Biochemist: The target is a YlxR family protein from a Deltaproteobacteria bacterium: MRRPNDKPQRTCIGCMGRDSKEHMMRIAANGDTLMLDEEGRMPGRGAYLHYHNRCITSFSHNKARELRSLKRKISPDERRKLAEMIHAWLASSAALE

The starting nanobody, numbered sequentially like the target, is: QVQLVESGGGLVQSGDSLRLSCTASGRLSSAHYVGWYRQAPGKRRELVADIIIGRPNNYADSVKGRFTISRDNTKDTVYLQMNSLKPEDTAVYYCNAEYAGTTEDYWGKGTQVTVSS

The predicted pose of the binder on its target:
């Protein structure tokens, strides 16, 4: 029997599939700015996105003007910029490994 | 652009071990995601194990404690060590890699693993 707090589940904002949050990147707001929360320590609501390129692309191309998990409006331009930041972060992180 | 080639599959008995290899034609150290998936007849492809940059390796519940994923960037190779094999592990095993800065997923053609009782 699975206990609720052993595998907290979240919906990926790219593919809309449910998965454990430990398999996903956390995105949170710092004032006006959406950013990647690498350590999971930013306060407030989080949105979750799989590390898969297809999920990042789906998030970037989604036309919805709201991120419901953050209760926040998001423009297409903000989606694109966030996706670009995530790709840059993944590339930088791979180079260090 | 990147080719992945799996090897090491075969027919084995319940309780045996196998080691699968997946060699990439591109630099594997640049992949932020590598994973092993499997698909049994009549079932969906399922994740077996993966390595996500900056995260502990992840395993399906059905294989925890028996399978180990690893990679050797000097050989551009990902491994899946499969111990204590069961008939339920019978499937085609596929290697998957994703590289930062591209939008394409790369998949091998798969290698068959068959575990008899």
């Amino acid at each position: 029997m699975r206990r609720p707090n052993d595998k907290p589940q979240r919906t990926c904002i790219g593919c809309m599939g449910r998965d454990s949050k430990e398999h996903m990147m956390r995105i949170a707001a710092n004032g006006d700015t959406l950013m990647l929360d690498e350590e999971g320590r930013m306060p407030g609501r989080g949105a979750y996105l799989h590390y898969h390129n297809r999920c990042i692309t789906s998030f970037s191309h989604n036309k919805a003007r709201e991120l419901r998990s953050l209760k926040r409006k998001i423009s297409p331009d903000e989606r694109r910029k966030l996706a670009e930041m995530i790709h840059a972060w993944l590339a930088s992180s791979a180079a260090l490994e | 652009q990147v080719q992945l080639v799996e090897s090491g599959g075969g027919l084995v008995q319940s309780g045996d071990s196998l080691r699968l290899s997946c060699t990439a034609s591109g630099r594997l150290s640049s992949a932020h995601y590598v994973g092993w998936y499997r698909q049994a007849p009549g079932k969906r492809r399922e994740l077996v194990a993966d390595i996500i940059i900056g995260r502990p390796n992840n395993y399906a519940d059905s294989v925890k404690g028996r399978f180990t994923i690893s990679r050797d960037n000097t050989k551009d190779t990902v491994y899946l060590q499969m111990n204590s094999l069961k008939p339920e592990d019978t499937a085609v095993y596929y290697c998957n890699a994703e590289y930062a800065g591209t939008t394409e997923d790369y998949w091998g053609k798969g290698t068959q693993v068959t575990v008899s009782s």

Structural biologist: All structures and binding effects here are computed predictions, with no experimental measurements behind them.

Biochemist: What does Ser29→Ala/Tyr33→Gln, in the nanobody's CDR1, do?

Structural biologist: Predicted affinity decreases, so the starting design remains the reference. Position 29 grazes target Ala94 either way. Tyr33 rests against target His52, whereas glutamine hydrogen-bonds to it, and binder Glu98 loses its salt bridge to target Arg54. The new bond may not repay those losses.

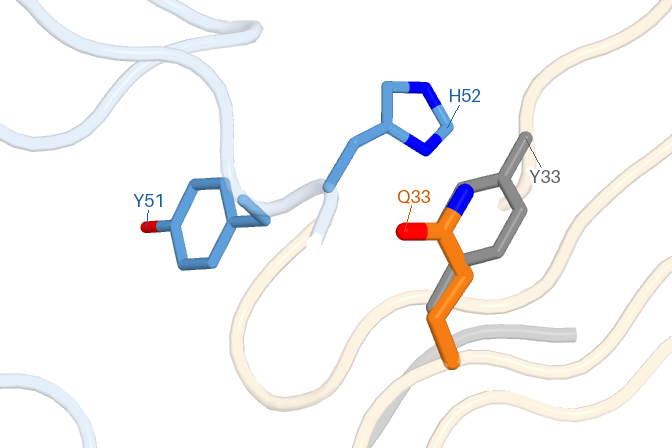
Tyr33→Gln beside target Tyr51 and His52, with the old side chain gray, the new one orange and target residues blue. Each close-up shows one of several predicted models, with close polar atoms joined by dashes; the text goes by what most predictions agree on, which may be fewer bonds.

Biochemist: And Ser29→Ala/Ile52→Leu, which reaches into CDR2?

Structural biologist: The modelled interaction gets weaker. Ala29 only skims the target, and leucine meets target Tyr51 as isoleucine does, but binder Asn58 loses hold of target His23. The different branching may shift CDR2, though neither edit is isolated.

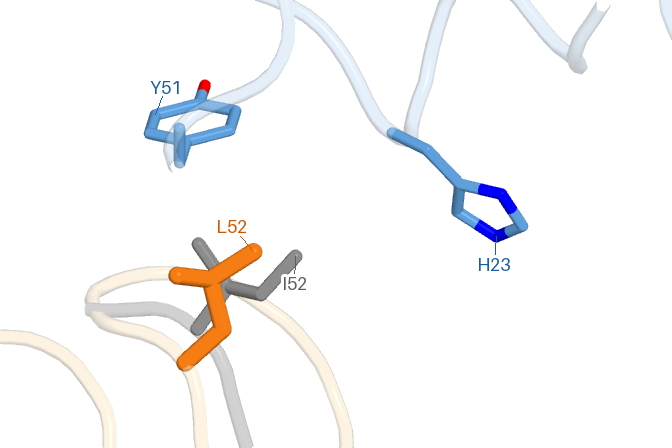
Ile52→Leu near target His23 and Tyr51.

Biochemist: How about Glu98→Tyr/Thr102→Asn in CDR3?

Structural biologist: Predicted affinity is far lower, with no reliable binding arrangement. In the reference, Glu98 hydrogen-bonds to target His52 and the Asn53 backbone and pairs with Arg54, while Thr102's backbone bonds to Asn53. A bulky, uncharged ring probably cannot replace the carboxylate there.

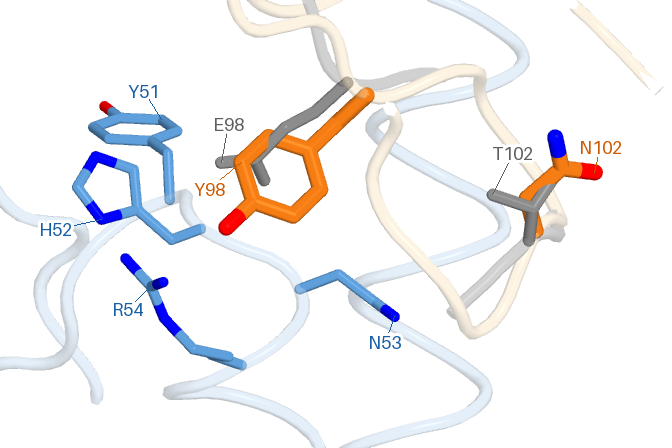
Glu98→Tyr/Thr102→Asn around target His52, Asn53 and Arg54.

Biochemist: What happens with Tyr33→Val/Asn58→Ile?

Structural biologist: Predicted affinity increases, and this becomes the reference. Position 33 moves its contact from target His52 to Tyr51. Ile58 gives up asparagine's hydrogen bond to target His23 but still lies against it, and binder His32 gains a bond to target Asn53. Compact hydrophobic groups plausibly suit these target rings, though the credit belongs to the pair.

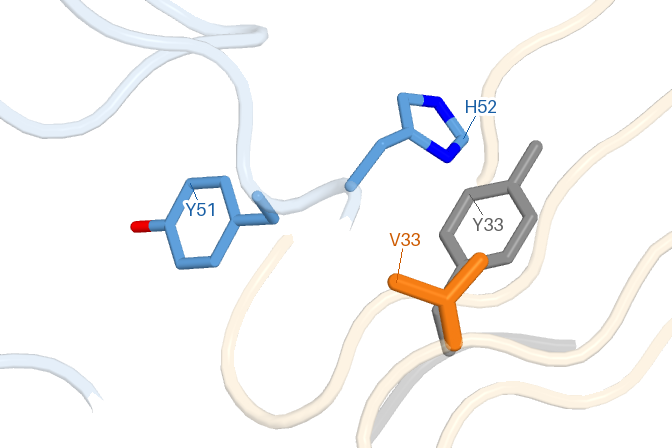
Tyr33→Val beside target Tyr51 and His52.

Biochemist: Where does Arg55→Glu/Gly101→Arg take that design?

Structural biologist: To a much weaker modelled interaction, without a trustworthy placement. Arg55 normally lies along target Glu22 and Tyr51, bonding to the Glu22 backbone, and Gly101's backbone bonds to target His87. Glutamate could repel Glu22, or arginine could crowd CDR3.

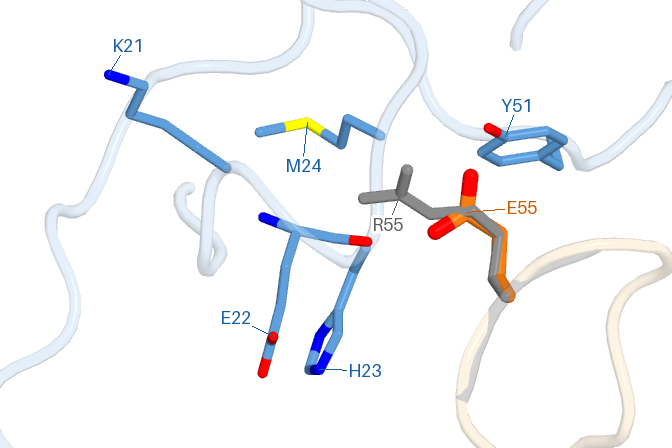
Arg55→Glu, laid onto the reference pose, near target Glu22, His23 and Tyr51.

Biochemist: What about Ser30→His/Glu98→Leu?

Structural biologist: Predicted affinity decreases sharply, and the complex cannot be modelled with confidence. Ser30 only brushes target Ala94, but leucine cannot make Glu98's hydrogen bonds to target His52 and Asn53, so I suspect that edit more.

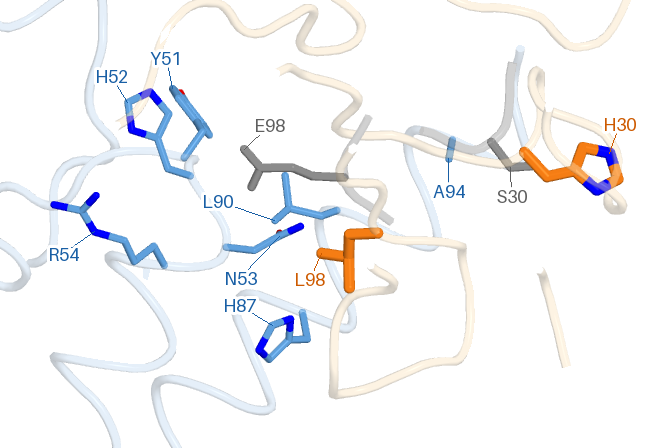
Ser30→His/Glu98→Leu with target His52, Asn53 and Ala94.

Biochemist: And Arg55→Gly/Ile58→Tyr, both in CDR2?

Structural biologist: Predicted affinity is lower. Gly55 hardly reaches target Glu22, losing arginine's hydrogen bond and its contact with Tyr51, while Tyr58 still meets target His23. Binder Ile52, Ile53 and Pro56 pick up contacts with His23, Tyr51 and Glu22 respectively, apparently too little to compensate.

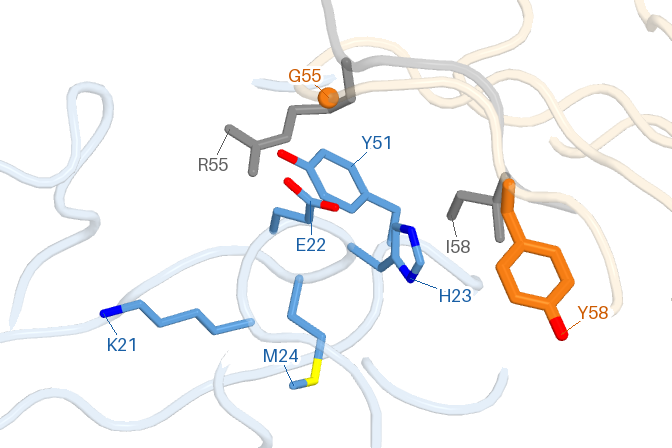
Arg55→Gly/Ile58→Tyr near target Glu22, His23 and Tyr51.

Biochemist: How does Val34→Leu/Glu104→Arg fare?

Structural biologist: The modelled interaction gets stronger, making this the reference. Neither old residue touches the target consistently, nor does Leu34, and Arg104 just grazes target Asn53. Binder Arg71 gains a salt bridge to target Glu97. The effect may be indirect, through loop shape or charge, since the edited residues' contacts explain little.

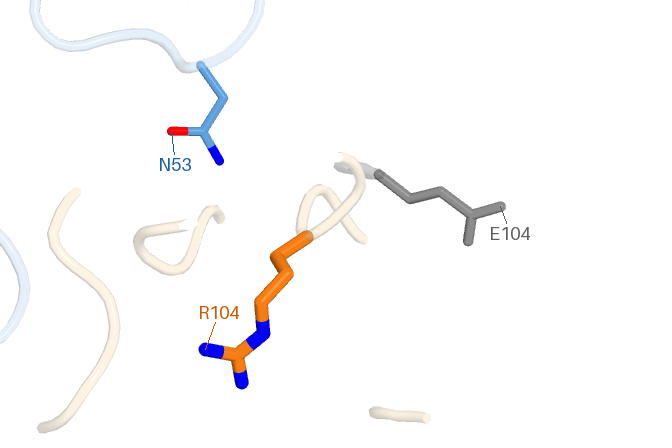
Glu104→Arg near target Asn53.

Biochemist: What does His32→Asn do alone?

Structural biologist: Predicted affinity is much lower. His32 hydrogen-bonds to the target's Tyr51 backbone and Asn53, and nestles against Tyr51 and Leu90. Asparagine keeps only the Leu90 contact. Binder Ala100 also leaves target His87 and Leu90, suggesting that the histidine ring helps seat CDR3.

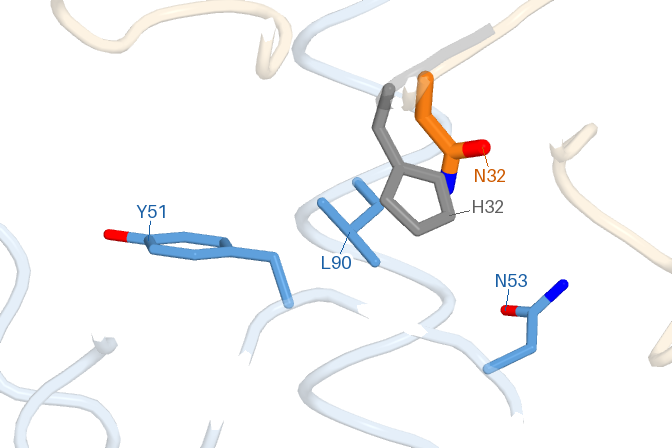
His32→Asn among target Tyr51, Asn53 and Leu90.

Biochemist: And His32→Tyr/Glu98→Asp?

Structural biologist: That gives a weaker modelled interaction. Tyr32 retains target Asn53 and Leu90 but loses Tyr51. Asp98 still bonds to the Asn53 backbone but no longer to His52, perhaps because it is shorter. Binder Tyr37 gains bonds to target His52 and Arg54, while binder Tyr99 and Arg71 lose theirs to Asn53 and Glu97.

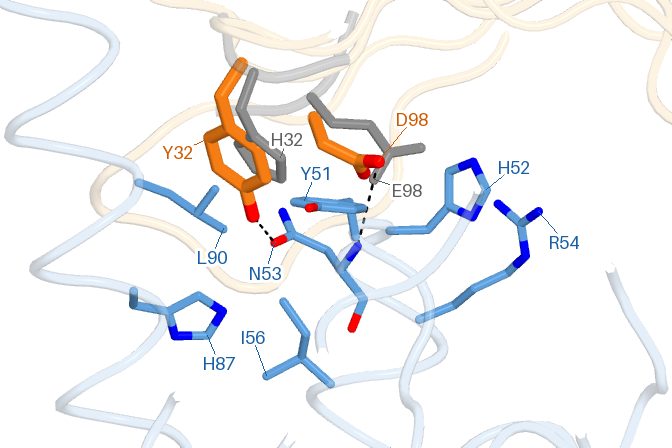
His32→Tyr/Glu98→Asp with target Tyr51, His52, Asn53 and Leu90.

Biochemist: What comes of Ile53→Trp/Asp105→Leu?

Structural biologist: A large decrease in predicted affinity. Trp53 keeps isoleucine's contacts with target Ser93, Ala94 and Glu97, even adding hydrogen bonds to Glu97 and the Ser93 backbone. Yet it loses target Tyr51, as does binder His32, and Leu105 drops aspartate's light touch on target Asn53. The bulky indole may displace its neighbors, or the missing aspartate may matter.

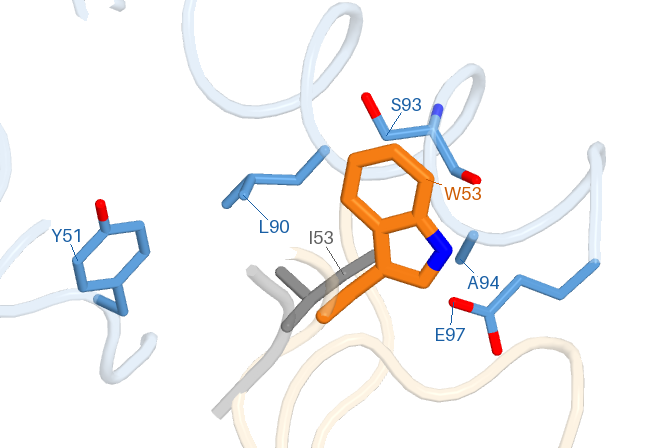
Ile53→Trp near target Tyr51, Ser93, Ala94 and Glu97.

Biochemist: How about Thr103→Arg, in CDR3?

Structural biologist: Predicted affinity is higher, and this design takes over as the reference. Threonine has no lasting contact, whereas arginine reaches target His87, lying against it and hydrogen-bonding to it. That apparently outweighs the loss of binder Gly101's bond to His87, His32's bond to target Asn53 and Arg71's salt bridge.

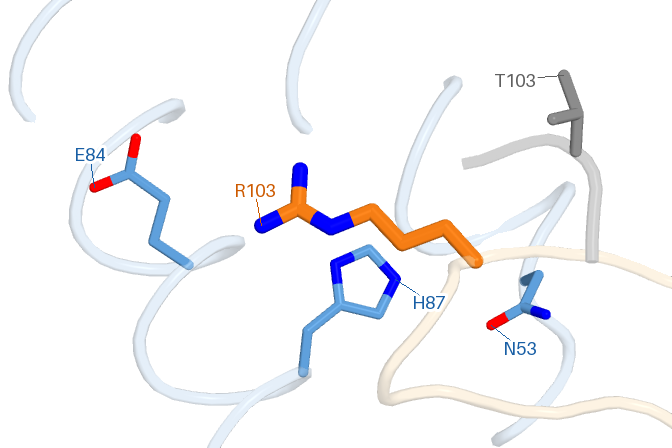
Thr103→Arg near target Glu84 and His87, with the old binder laid onto the new pose.

Biochemist: What does His32→Asn do in this background?

Structural biologist: Predicted affinity decreases again, though less steeply. Asparagine stays against target Leu90 and bonds to its backbone, but gives up histidine's hold on Tyr51. Binder Ala100 also loses target Ala91. Histidine seems better at bridging the Tyr51 loop and the Leu90 helix.

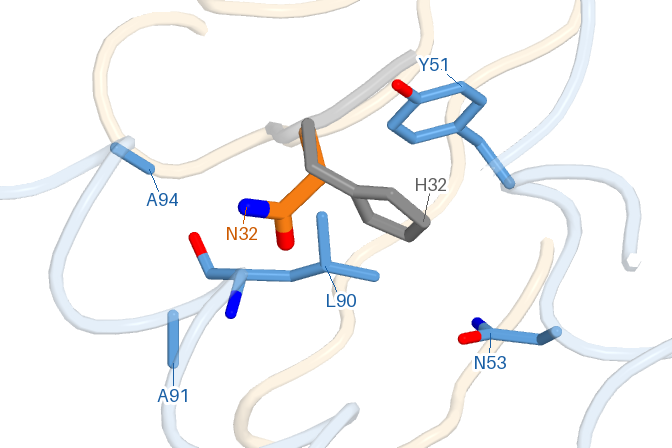
His32→Asn between target Tyr51 and Leu90.

Biochemist: And Tyr99→Pro?

Structural biologist: The modelled interaction gets far weaker. Tyr99 hydrogen-bonds to target Asn53 through its backbone, while proline scarcely touches it. Proline lacks an amide hydrogen and restricts the chain, which could reshape CDR3. Consistent with that, binder Glu98 loses its bond to target His52, and Arg103 its bond to His87.

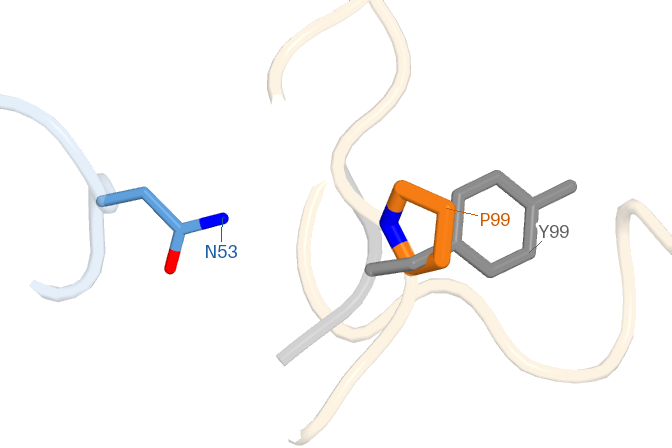
Tyr99→Pro beside target Asn53.

Biochemist: What is the result of Ser29→Thr/His32→Arg?

Structural biologist: Much lower predicted affinity. Thr29 loses serine's faint contact with target Ala94 and Glu97. Arg32 keeps the Tyr51 backbone bond and Leu90 contact and adds a bond to target Asn53, but no longer lies against Tyr51. Despite new bonds elsewhere, binder Val33 leaves Tyr51, and Glu98 and Tyr99 lose their bonds to target His52 and Asn53. Arginine may be too long here.

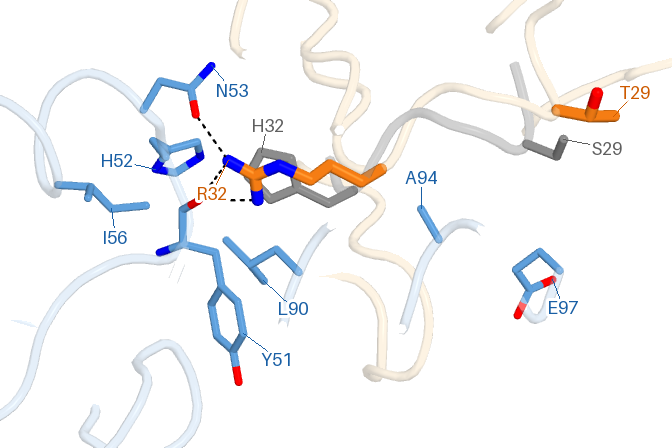
Ser29→Thr/His32→Arg with target Tyr51, Asn53, Leu90 and Ala94.

Biochemist: What about Asp105→Ser?

Structural biologist: Predicted affinity decreases greatly. In this reference, Asp105 hydrogen-bonds to target Asn53, which serine only brushes. Binder Glu98 also loses its bond to target His52, so the aspartate probably supports the wider polar network.

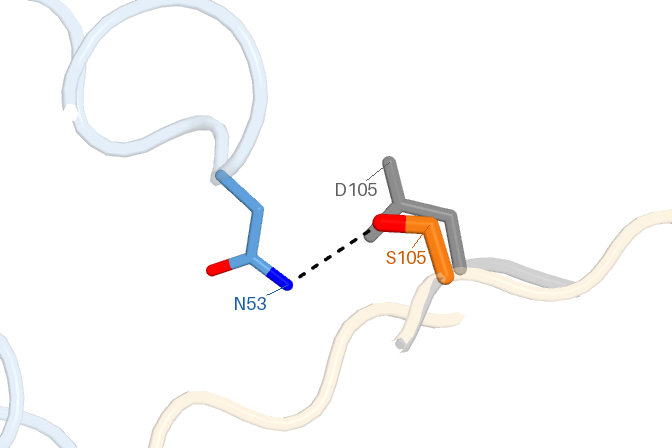
Asp105→Ser near target Asn53.

Biochemist: And Ala31→Met/Glu98→Lys?

Structural biologist: The modelled interaction is far weaker, and no dependable pose emerges. Ala31 has only marginal contact with target Ala94. Lysine replaces Glu98's hydrogen-bond acceptor with a positive charge near target His52, Asn53 and Arg54, a likely mismatch, although methionine could contribute.

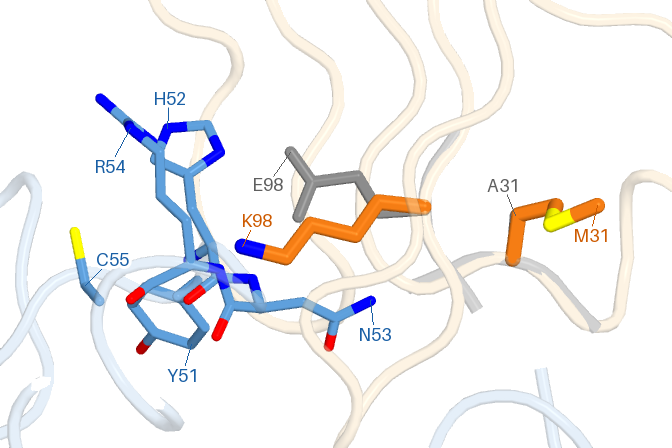
Ala31→Met/Glu98→Lys, laid onto the reference pose, near target His52, Asn53 and Arg54.

Biochemist: Which design is best overall?

Structural biologist: The one carrying Tyr33→Val/Val34→Leu/Asn58→Ile/Thr103→Arg/Glu104→Arg. Its predicted affinity is far higher than the starting design's, and its interface is modelled confidently.

Its sequence is: QVQLVESGGGLVQSGDSLRLSCTASGRLSSAHVLGWYRQAPGKRRELVADIIIGRPNIYADSVKGRFTISRDNTKDTVYLQMNSLKPEDTAVYYCNAEYAGTRRDYWGKGTQVTVSS

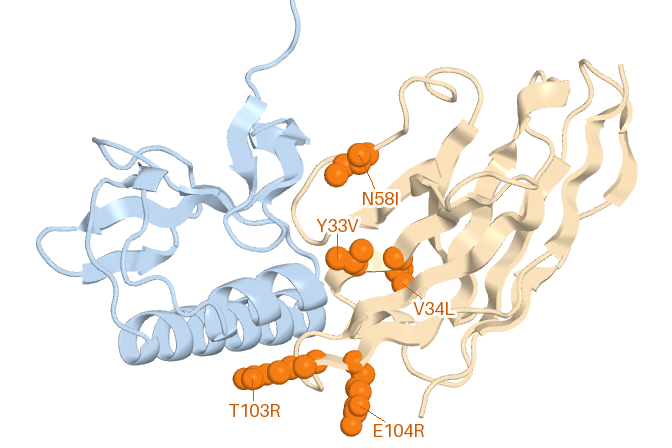
The final complex, with the target pale blue, the binder pale orange and side chains that differ from the start as orange spheres.

Biochemist: So what does this target want from a binder?

Structural biologist: At target His52 and Asn53, the predictions favor a polar CDR3 network: Glu98, Asp105 and the backbone of Tyr99. Every variant replacing Glu98 fares worse, though each carries another edit.

Around target Tyr51, they favor His32, which also reaches Leu90, with compact hydrophobic Val33 and Ile52. Binder Arg55 spans target Tyr51 and Glu22, and Ile58 covers His23. Along the target's C-terminal helix, small Ala100 fits against His87, Leu90 and Ala91, Ile53 meets Ser93 and Ala94, and the long, polar Arg103 engages His87.

The predictions argue against proline at binder position 99 and against replacing His32 or Asp105. Less directly, they disfavor losing Glu98 or Arg55, or adding bulk at 53. New hydrogen bonds seldom appear to help when they come at the cost of the contacts with target Tyr51, His52 and Asn53.